# Minibinder variants against RecX

The target was regulatory protein RecX from Commensalibacter.

Target sequence: MKFPDLQEYAMMYLARYNNTEQGLVRVLKAKLRRWAIKAEQECVEPSEVNEGMQKGQQQIPEIIAKVKRLGIINDQSFAEYKVTSLIRSGRSQKVIQNKLLQKGVDSNVIQSVLDQYQDKDVELLAALVYARKRRIGPFRRTDREENAELKQKEQLSFARGGFSFGMSSKILSMCQSEAEETIEMLRSL

Starting binder: QPPPDFVFAEDATPEDRMKQFFGPAIQDIKNDPDTDEADDVEFKLDHLRARNVLIFPEYADYILSQ

Predicted structure:
């Protein structure tokens, strides 16, 4: 059973998928584990499997250091990419923060990136896109009458999306033409 | 979920391997439900190309033409 070239595997993985430092560590450990399982199934000596596991585990820090030095992995850049993409798709900054934590980005890095987006209009764009996708507020279906119960349901939908009450109250006071113009204006910037 | 293991022909060059991954990577971006508009596609493709230029600098002209 041939031992994997973990550095080549990492480069081929990163050619297709962006990742964080911690995410790539997980990927390499998983590749090594799959090798060990297959080697055991092919009756490779247990001592040889153990030596391969230790060799592979020792390579991982060196591989990580290399891809970081070359600039191929950068958690700051990963976070900036994800924040930009997710805002445009209508995700709140709160949801974005949770997704980045799940990817293993350090909380200090997340805060640094989100501080770049303290402009009030970024969260507004996300909330408007969210509302349009969910057909709530100014994008409500035309066959429904506006009343306090419906507005309360829509407030709860915004809250589930991670948006503040102040933001959702602002959106709910907009008409459709105002909301569509605002989206177009904010996306052109 | 971890990606499937990559299987290459025994005589595949690094260039062959890069081309085998680059096409599917473009399709992943185009099929991403978070990709709403053509501008978002180009934003994501720009990042894909920049990363691949760092991984395969000798094929930068090919990568940037995609």
């Amino acid at each position: 059973m041939k031992f994997p070239d973990l550095q080549e595997y990492a480069m081929m993985y990163l050619a297709r998928y962006n990742n964080t430092e911690q995410g790539l560590v997980r990927v390499l450990k998983a590749k090594l584990r799959r090798w060990a399982i297959k080697a055991e199934q092919e009756c490779v000596e247990p001592s040889e499997v153990n030596e391969g596991m230790q060799k592979g585990q020792q390579q991982i820090p060196e591989i990580i250091a290399k891809v970081k030095r070359l600039g191929i992995i950068n958690d700051q850049s990963f976070a900036e990419y994800k924040v930009t993409s997710l805002i445009r798709s209508g995700r709140s900054q709160k949801v974005i923060q949770n997704k980045l934590l799940q990817k293993g980005v350090d909380s200090n890095v997340i805060q640094s990136v989100l501080d770049q987006y303290q402009d009030k209009d970024v969260e507004l764009l996300a909330a408007l896109v969210y509302a349009r996708k969910r057909r709530i507020g100014p994008f409500r279906r035309t066959d429904r009458e506006e009343n306090a119960e419906l507005k309360q349901k829509e407030q709860l939908s915004f809250a589930r999306g991670g948006f503040s009450f102040g933001m959702s109250s602002k959106i709910l006071s907009m008409c459709q033409s105002e909301a569509e113009e605002t989206i177009e204006m904010l996306r052109s910037l | 979920q971890p990606p499937p293991d990559f299987v290459f022909a025994e005589d595949a060059t690094p260039e062959d391997r890069m081309k085998q991954f680059f096409g599917p990577a473009i399709q992943d971006i185009k099929n991403d439900p978070d990709t709403d508009e053509a501008d978002d596609v180009e934003f994501k493709l720009d990042h894909l190309r920049a990363r691949n230029v760092l991984i395969f600098p000798e094929y930068a002209d090919y990568i940037l033409s995609q």

Every structure and binding outcome here came from prediction, not measurement.

## Round 1: Asp5 to Gln, Pro24 to Asp, Ala25 to Asp

The starting binder was the first reference, the design to beat. Its loop residue Asp5 formed salt bridges with target Lys31 and Arg34. In its first helix, Ala25 rested against target Arg16, which Pro24 only grazed.

Together, the mutations were a large predicted loss for binding. The variant could not be placed reliably on the target. Losing the salt bridges or enlarging position 25 may have contributed, but no mutation was tested alone.

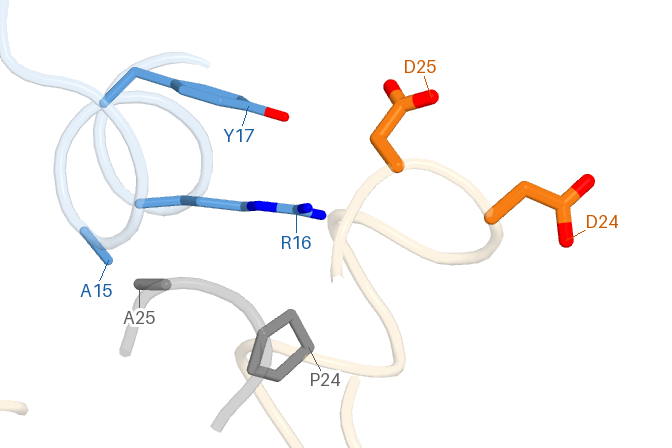
Ala25 to Asp and Pro24 to Asp, overlaid on the reference pose near target Ala15, Arg16 and Tyr17, with old side chains gray, new ones orange and target residues blue. These views use one predicted model apiece and draw its polar contacts as dashes; the description keeps to bonds found in a majority of the models.

## Round 2: Phe8 to Val

Binder Phe8, in a loop, only brushed target Met12. With valine there, the binder was predicted to grip about as tightly as the reference, which was retained. Val8 made no consistent contact, suggesting that the ring had contributed little.

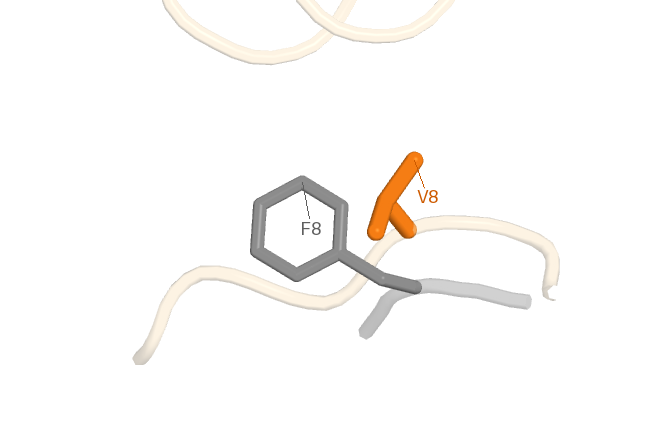
Phe8 to Val, with the old binder overlaid on the new pose and no target residue near enough to draw.

## Round 3: Phe21 to Ile

Phe21, in the binder's first helix, lay against target Met12. After the mutation, the computed affinity was far higher, and this variant became the reference.

Ile21 touched target Ala15 and Arg16 as well as Met12, and binder Asp34 gained a hydrogen bond to target Ser89. The compact, branched side chain probably fitted the target helix better than a flat ring.

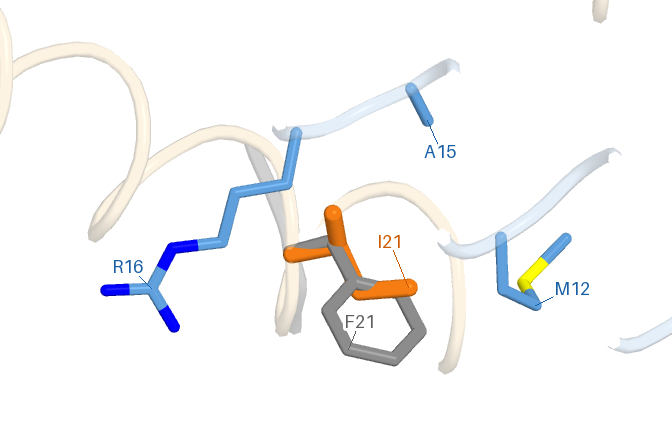
Phe21 to Ile beside target Met12, Ala15 and Arg16.

## Round 4: Ile21 to Val, Asp34 to Glu, Lys44 to Asp

Binder Ile21 covered target Met12, Ala15 and Arg16. The binder's loop residue Asp34 touched target Leu86, hydrogen-bonded to Ser89 and paired with Arg91. Lys44, in its second helix, leaned on target Tyr81 and hydrogen-bonded to Ser85.

The variant's modelled binding fell far short of the reference's, and no dependable pose emerged. Reduced packing, a longer acid and a charge reversal could each have mattered.

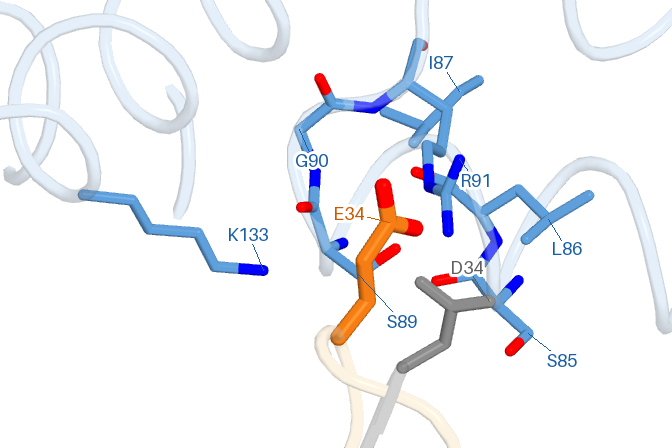
Asp34 to Glu, overlaid on the reference pose near target Leu86, Ser89, Arg91 and Lys133.

## Round 5: Ala25 to Tyr

The methyl group of binder Ala25 sat against target Arg16. Tyrosine was a large predicted loss for binding.

Tyr25 reached target Ala15 and Arg16, and binder Arg51 gained a hydrogen bond to the latter's backbone. However, binder Asp5 lost both salt bridges and binder Phe6 left target Tyr9. Accommodating the ring may have shifted the binder at the expense of more valuable contacts.

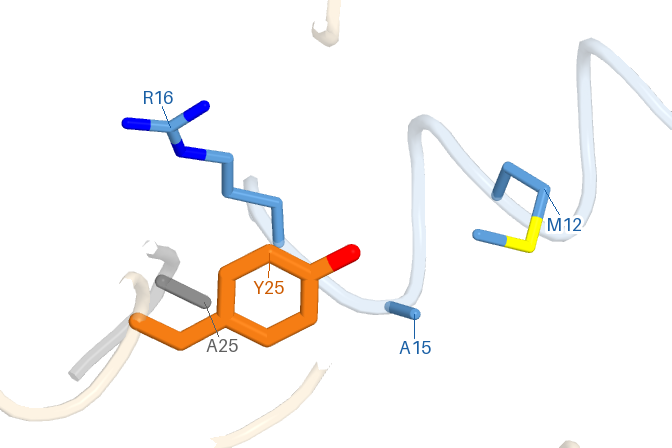
Ala25 to Tyr beside target Met12, Ala15 and Arg16.

## Round 6: Asp34 to Asn, Leu48 to Pro, Leu54 to Lys

Binder Asp34 engaged target Leu86, Ser89 and Arg91. In the binder's second helix, Leu48 skimmed target Ala15 and Arg16, and Leu54 rested on target Ile72.

Once mutated, the binder was expected to grip far more loosely than the reference. Its position was unresolved. Plausible causes included the lost negative charge, a helix-breaking proline and a charge at a hydrophobic contact.

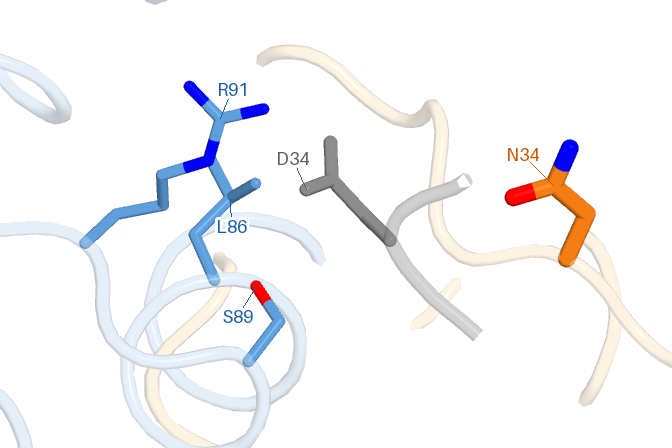
Asp34 to Asn, overlaid on the reference pose near target Leu86, Ser89 and Arg91.

## Round 7: Phe6 to Ile, Asp34 to Lys, Asn52 to Glu

The binder's loop residue Phe6 nestled among target Tyr9, Met12 and Tyr13, while its Asp34 paired with target Arg91. Asn52, in its second helix, hydrogen-bonded to the backbone of target Ala15. After the mutations, predicted affinity was lower.

Ile6 kept only the Met12 contact, Lys34 put a positive charge near Arg91, and Glu52 touched Ala15 without the hydrogen bond. Salt bridges from binder Asp5 to target Arg34 and binder Arg17 to target Glu8 also disappeared. Poorer packing and electrostatics probably shared the blame.

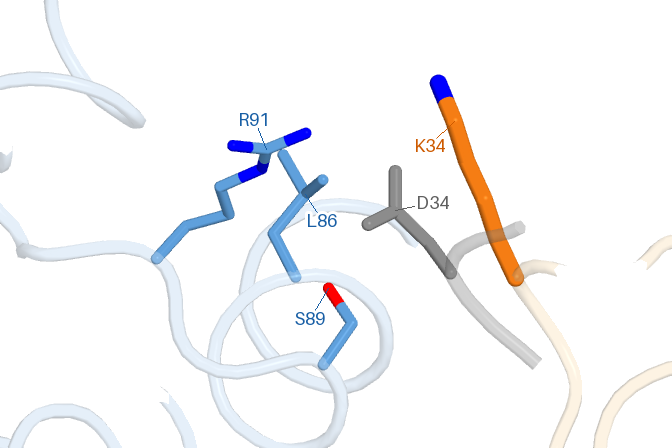
Asp34 to Lys beside target Leu86, Ser89 and Arg91.

## Round 8: Glu37 to Ala, Leu54 to Pro

Binder Glu37, in a loop, formed salt bridges with target Arg132 and Arg187, and binder Leu54 contacted target Ile72.

In the prediction, this variant greatly underperformed the reference and had no reliable pose. Alanine cannot form salt bridges, and proline may have distorted the second helix, but their effects could not be separated.

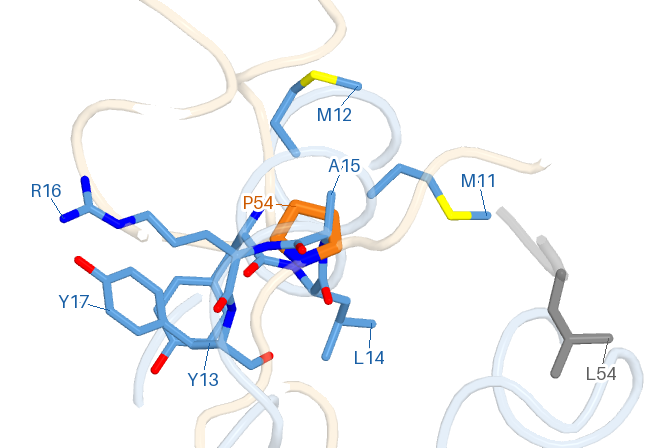
Leu54 to Pro, overlaid on the reference pose with target Met11 through Tyr17.

## Round 9: Asp11 to Asn, Asp36 to Val, Glu37 to Asp

Among these binder loop residues, Asp11 had no lasting target contact, Asp36 paired with target Lys133, and Glu37 bridged target Arg132 and Arg187.

The combination was a large computed loss for binding. No trustworthy pose was available to explain it. A shorter reach at position 37, or less negative charge facing a basic surface, might have been responsible.

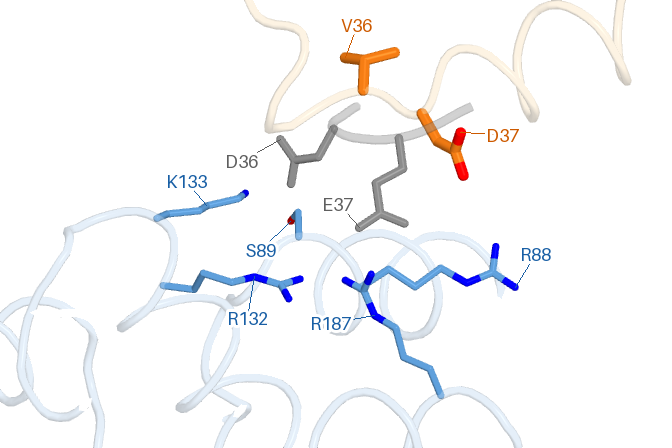
Glu37 to Asp and Asp36 to Val, overlaid on the reference pose near target Arg88, Arg132, Lys133 and Arg187.

## Round 10: Glu37 to Val, Asp40 to Ile

Binder Glu37 paired with target Arg132 and Arg187, while Asp40, in the binder's second helix, lightly touched target Arg88.

With both replaced, the binder was predicted to hold on far more loosely than the reference. Its placement was uncertain, but two hydrophobic side chains were probably a poor match for the arginine cluster.

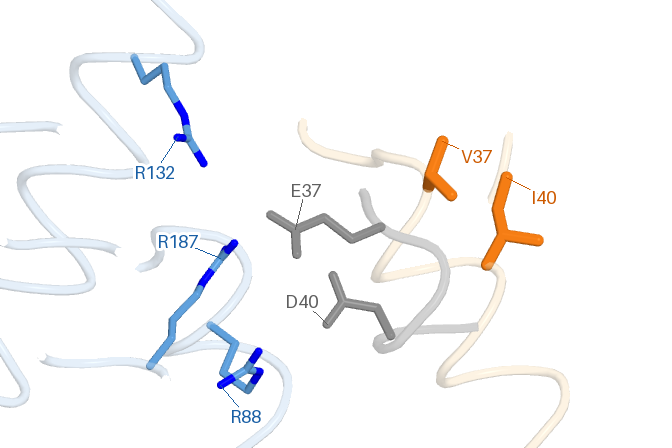
Glu37 to Val and Asp40 to Ile with target Arg88, Arg132 and Arg187.

## Round 11: Ile21 to Arg

Binder Ile21 lay across target Met12, Ala15 and Arg16. After the mutation, modelled affinity was lower.

Arg21 touched only Met12, adding a hydrogen bond to its backbone. Binder Asp34 lost hold of target Ser89, and binder Phe56 of target Met12. The new bond apparently did not compensate for isoleucine's broader nonpolar fit.

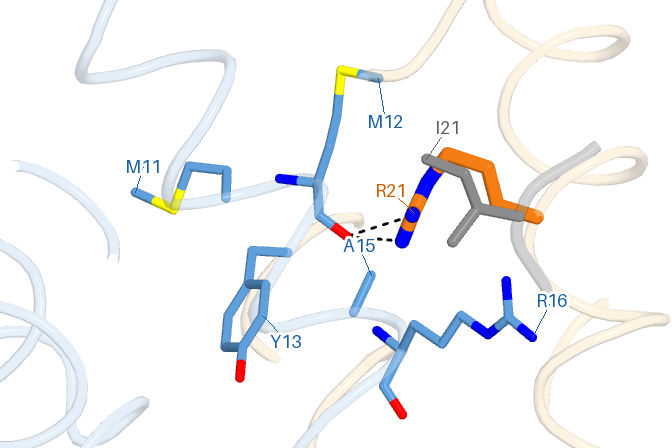
Ile21 to Arg beside target Met12, Ala15 and Arg16.

## Round 12: Phe56 to Ile

Phe56, in the loop after the binder's second helix, covered target Met12 and Ala15. The variant's predicted binding was far below the reference's, with no credible pose. Since isoleucine is also hydrophobic, the ring's reach or shape probably mattered, either for the interface or for the binder's fold.

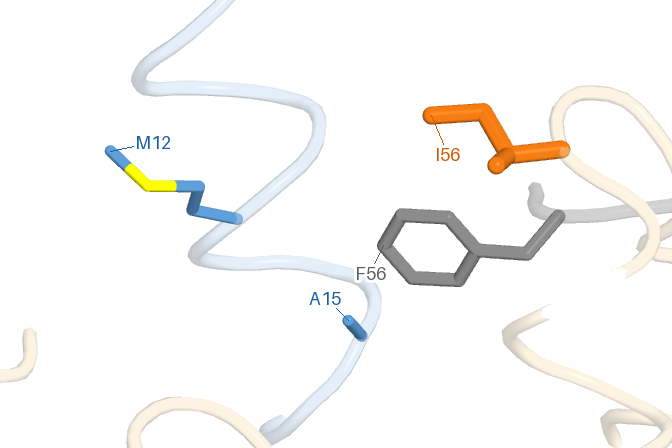
Phe56 to Ile with target Met12 and Ala15.

## Round 13: Pro24 to Asp, Lys44 to His

In the reference, binder Pro24 rested on target Arg16, and binder Lys44 contacted target Tyr81 and Ser85. The pair of mutations was a predicted gain for binding, and both entered the new reference.

Asp24 formed a salt bridge with Arg16, and His44 both touched and hydrogen-bonded to Tyr81. Either could have outweighed the losses elsewhere, which included binder Asp34's hydrogen bond to target Ser89. The result also suggested that Asp24 alone did not explain round 1.

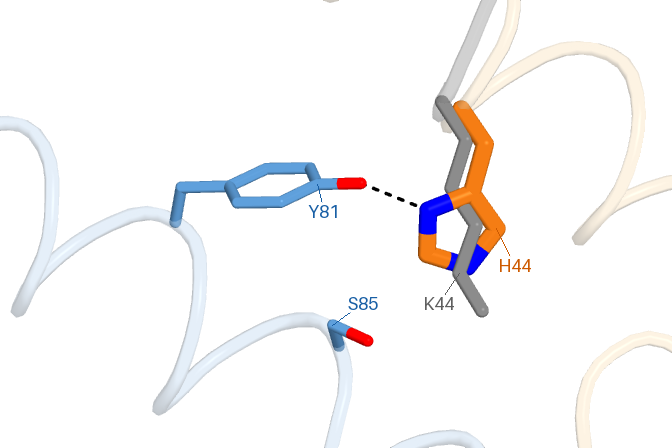
Lys44 to His beside target Tyr81 and Ser85.

## Round 14: Asp24 to Gln, Asp36 to Thr, His44 to Lys

Binder Asp24 paired with target Arg16, binder Asp36 now only grazed target Lys133, and binder His44 hydrogen-bonded to target Tyr81. Once mutated, the binder was expected to grip more tightly than the reference, and replaced it.

Gln24 hydrogen-bonded to Arg16, Thr36 had no persistent contact, and the restored Lys44 lay on Tyr81. Binder Pro3 left target Tyr17 for Val27 and Ala30, and its backbone hydrogen-bonded to target Arg34. This may have offset binder Glu37's lost salt bridge to target Arg187, but no single mutation could be credited.

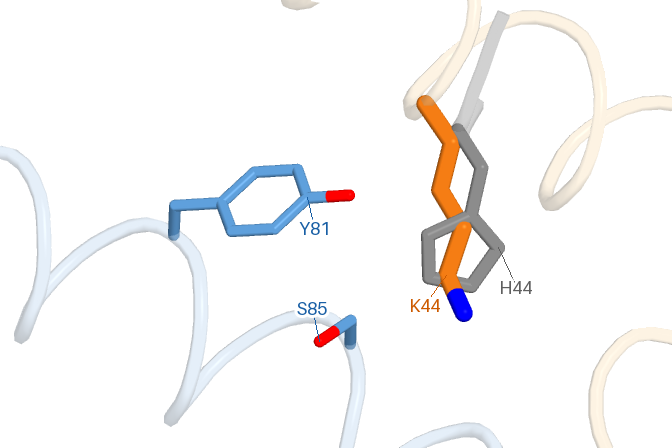
His44 to Lys beside target Tyr81 and Ser85.

## Round 15: Pro3 to Ile, Phe8 to Leu, Asn52 to Phe

Pro3, in the binder's opening loop, contacted target Tyr13, Val27, Ala30 and Arg34. Binder Phe8 touched target Met12, and binder Asn52 hydrogen-bonded to target Ala15's backbone. After the mutations, computed affinity was far lower.

Ile3 settled against target Arg26 and Val27, Leu8 retained Met12, and Phe52 met Ala15 without a hydrogen bond. Binder Asp5 gained a hydrogen bond to target Tyr9 but lost its salt bridge to Lys31. The rearranged loop and the missing bond at position 52 were both plausible causes.

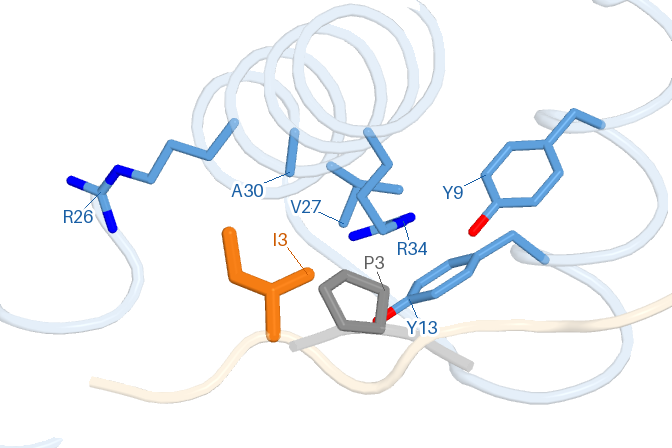
Pro3 to Ile among target Tyr13, Arg26, Val27, Ala30 and Arg34.

## Round 16: Ala25 to Lys

Binder Ala25 still sat against target Arg16. The variant's predicted binding underperformed the reference's.

Lys25 kept that contact. At target Met12, binder Arg17 and Phe56 gained contacts while binder Phe8 lost its own. These changes did not clearly explain the result, though a long, positive side chain may have been unwelcome beside arginine.

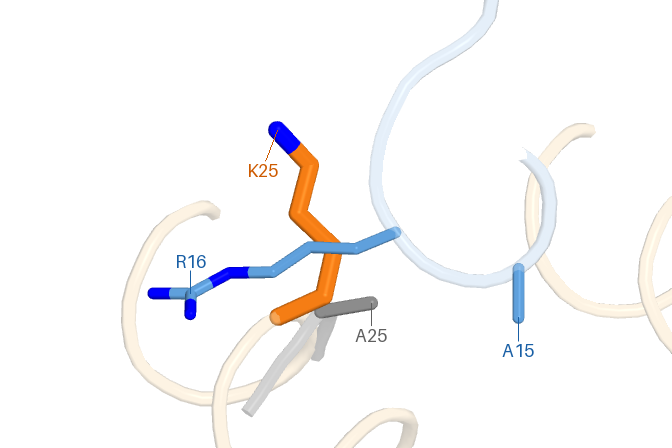
Ala25 to Lys beside target Ala15 and Arg16.

## Final design and what the predictions favored

The round 14 variant was best overall, with far better predicted binding than the start. It carried Phe21 to Ile, Pro24 to Gln and Asp36 to Thr.

Final binder: QPPPDFVFAEDATPEDRMKQIFGQAIQDIKNDPDTTEADDVEFKLDHLRARNVLIFPEYADYILSQ

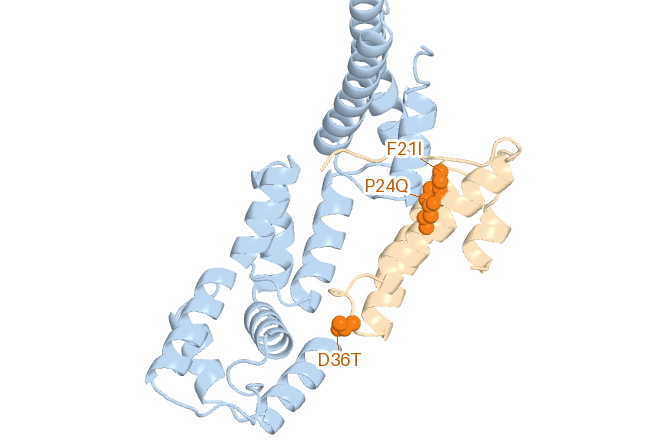
The final complex, with the target pale blue, the binder pale orange and side chains that differ from the start as orange spheres.

Around target Met12, Ala15 and Arg16, the predictions favored specific shapes on the binder: isoleucine at 21, phenylalanine at 56 and a small alanine at 25, with a polar partner for Arg16 at 24 in the best combinations. Binder Pro3, Asp5 and Phe6 held the opening loop against the target, while binder Arg51 and Asn52 hydrogen-bonded to its backbone.

The target's basic patch of Arg88, Arg91, Arg132, Lys133 and Arg187 was matched by acids at binder positions 34, 37, 39 and 40. Binder Phe43, Lys44 and His47 covered target Tyr81, and the binder's hydrophobic Leu54 and Ile55 met target Ile72. Only positions 8, 21, 25 and 56 were mutated alone, so the other preferences were less certain.

The predictions tolerated valine at 8 and, in combination, threonine at 36. They disfavored enlarging position 25, putting arginine at 21 or isoleucine at 56, and combinations that altered the acids at 34 and 37 or put proline in the second helix.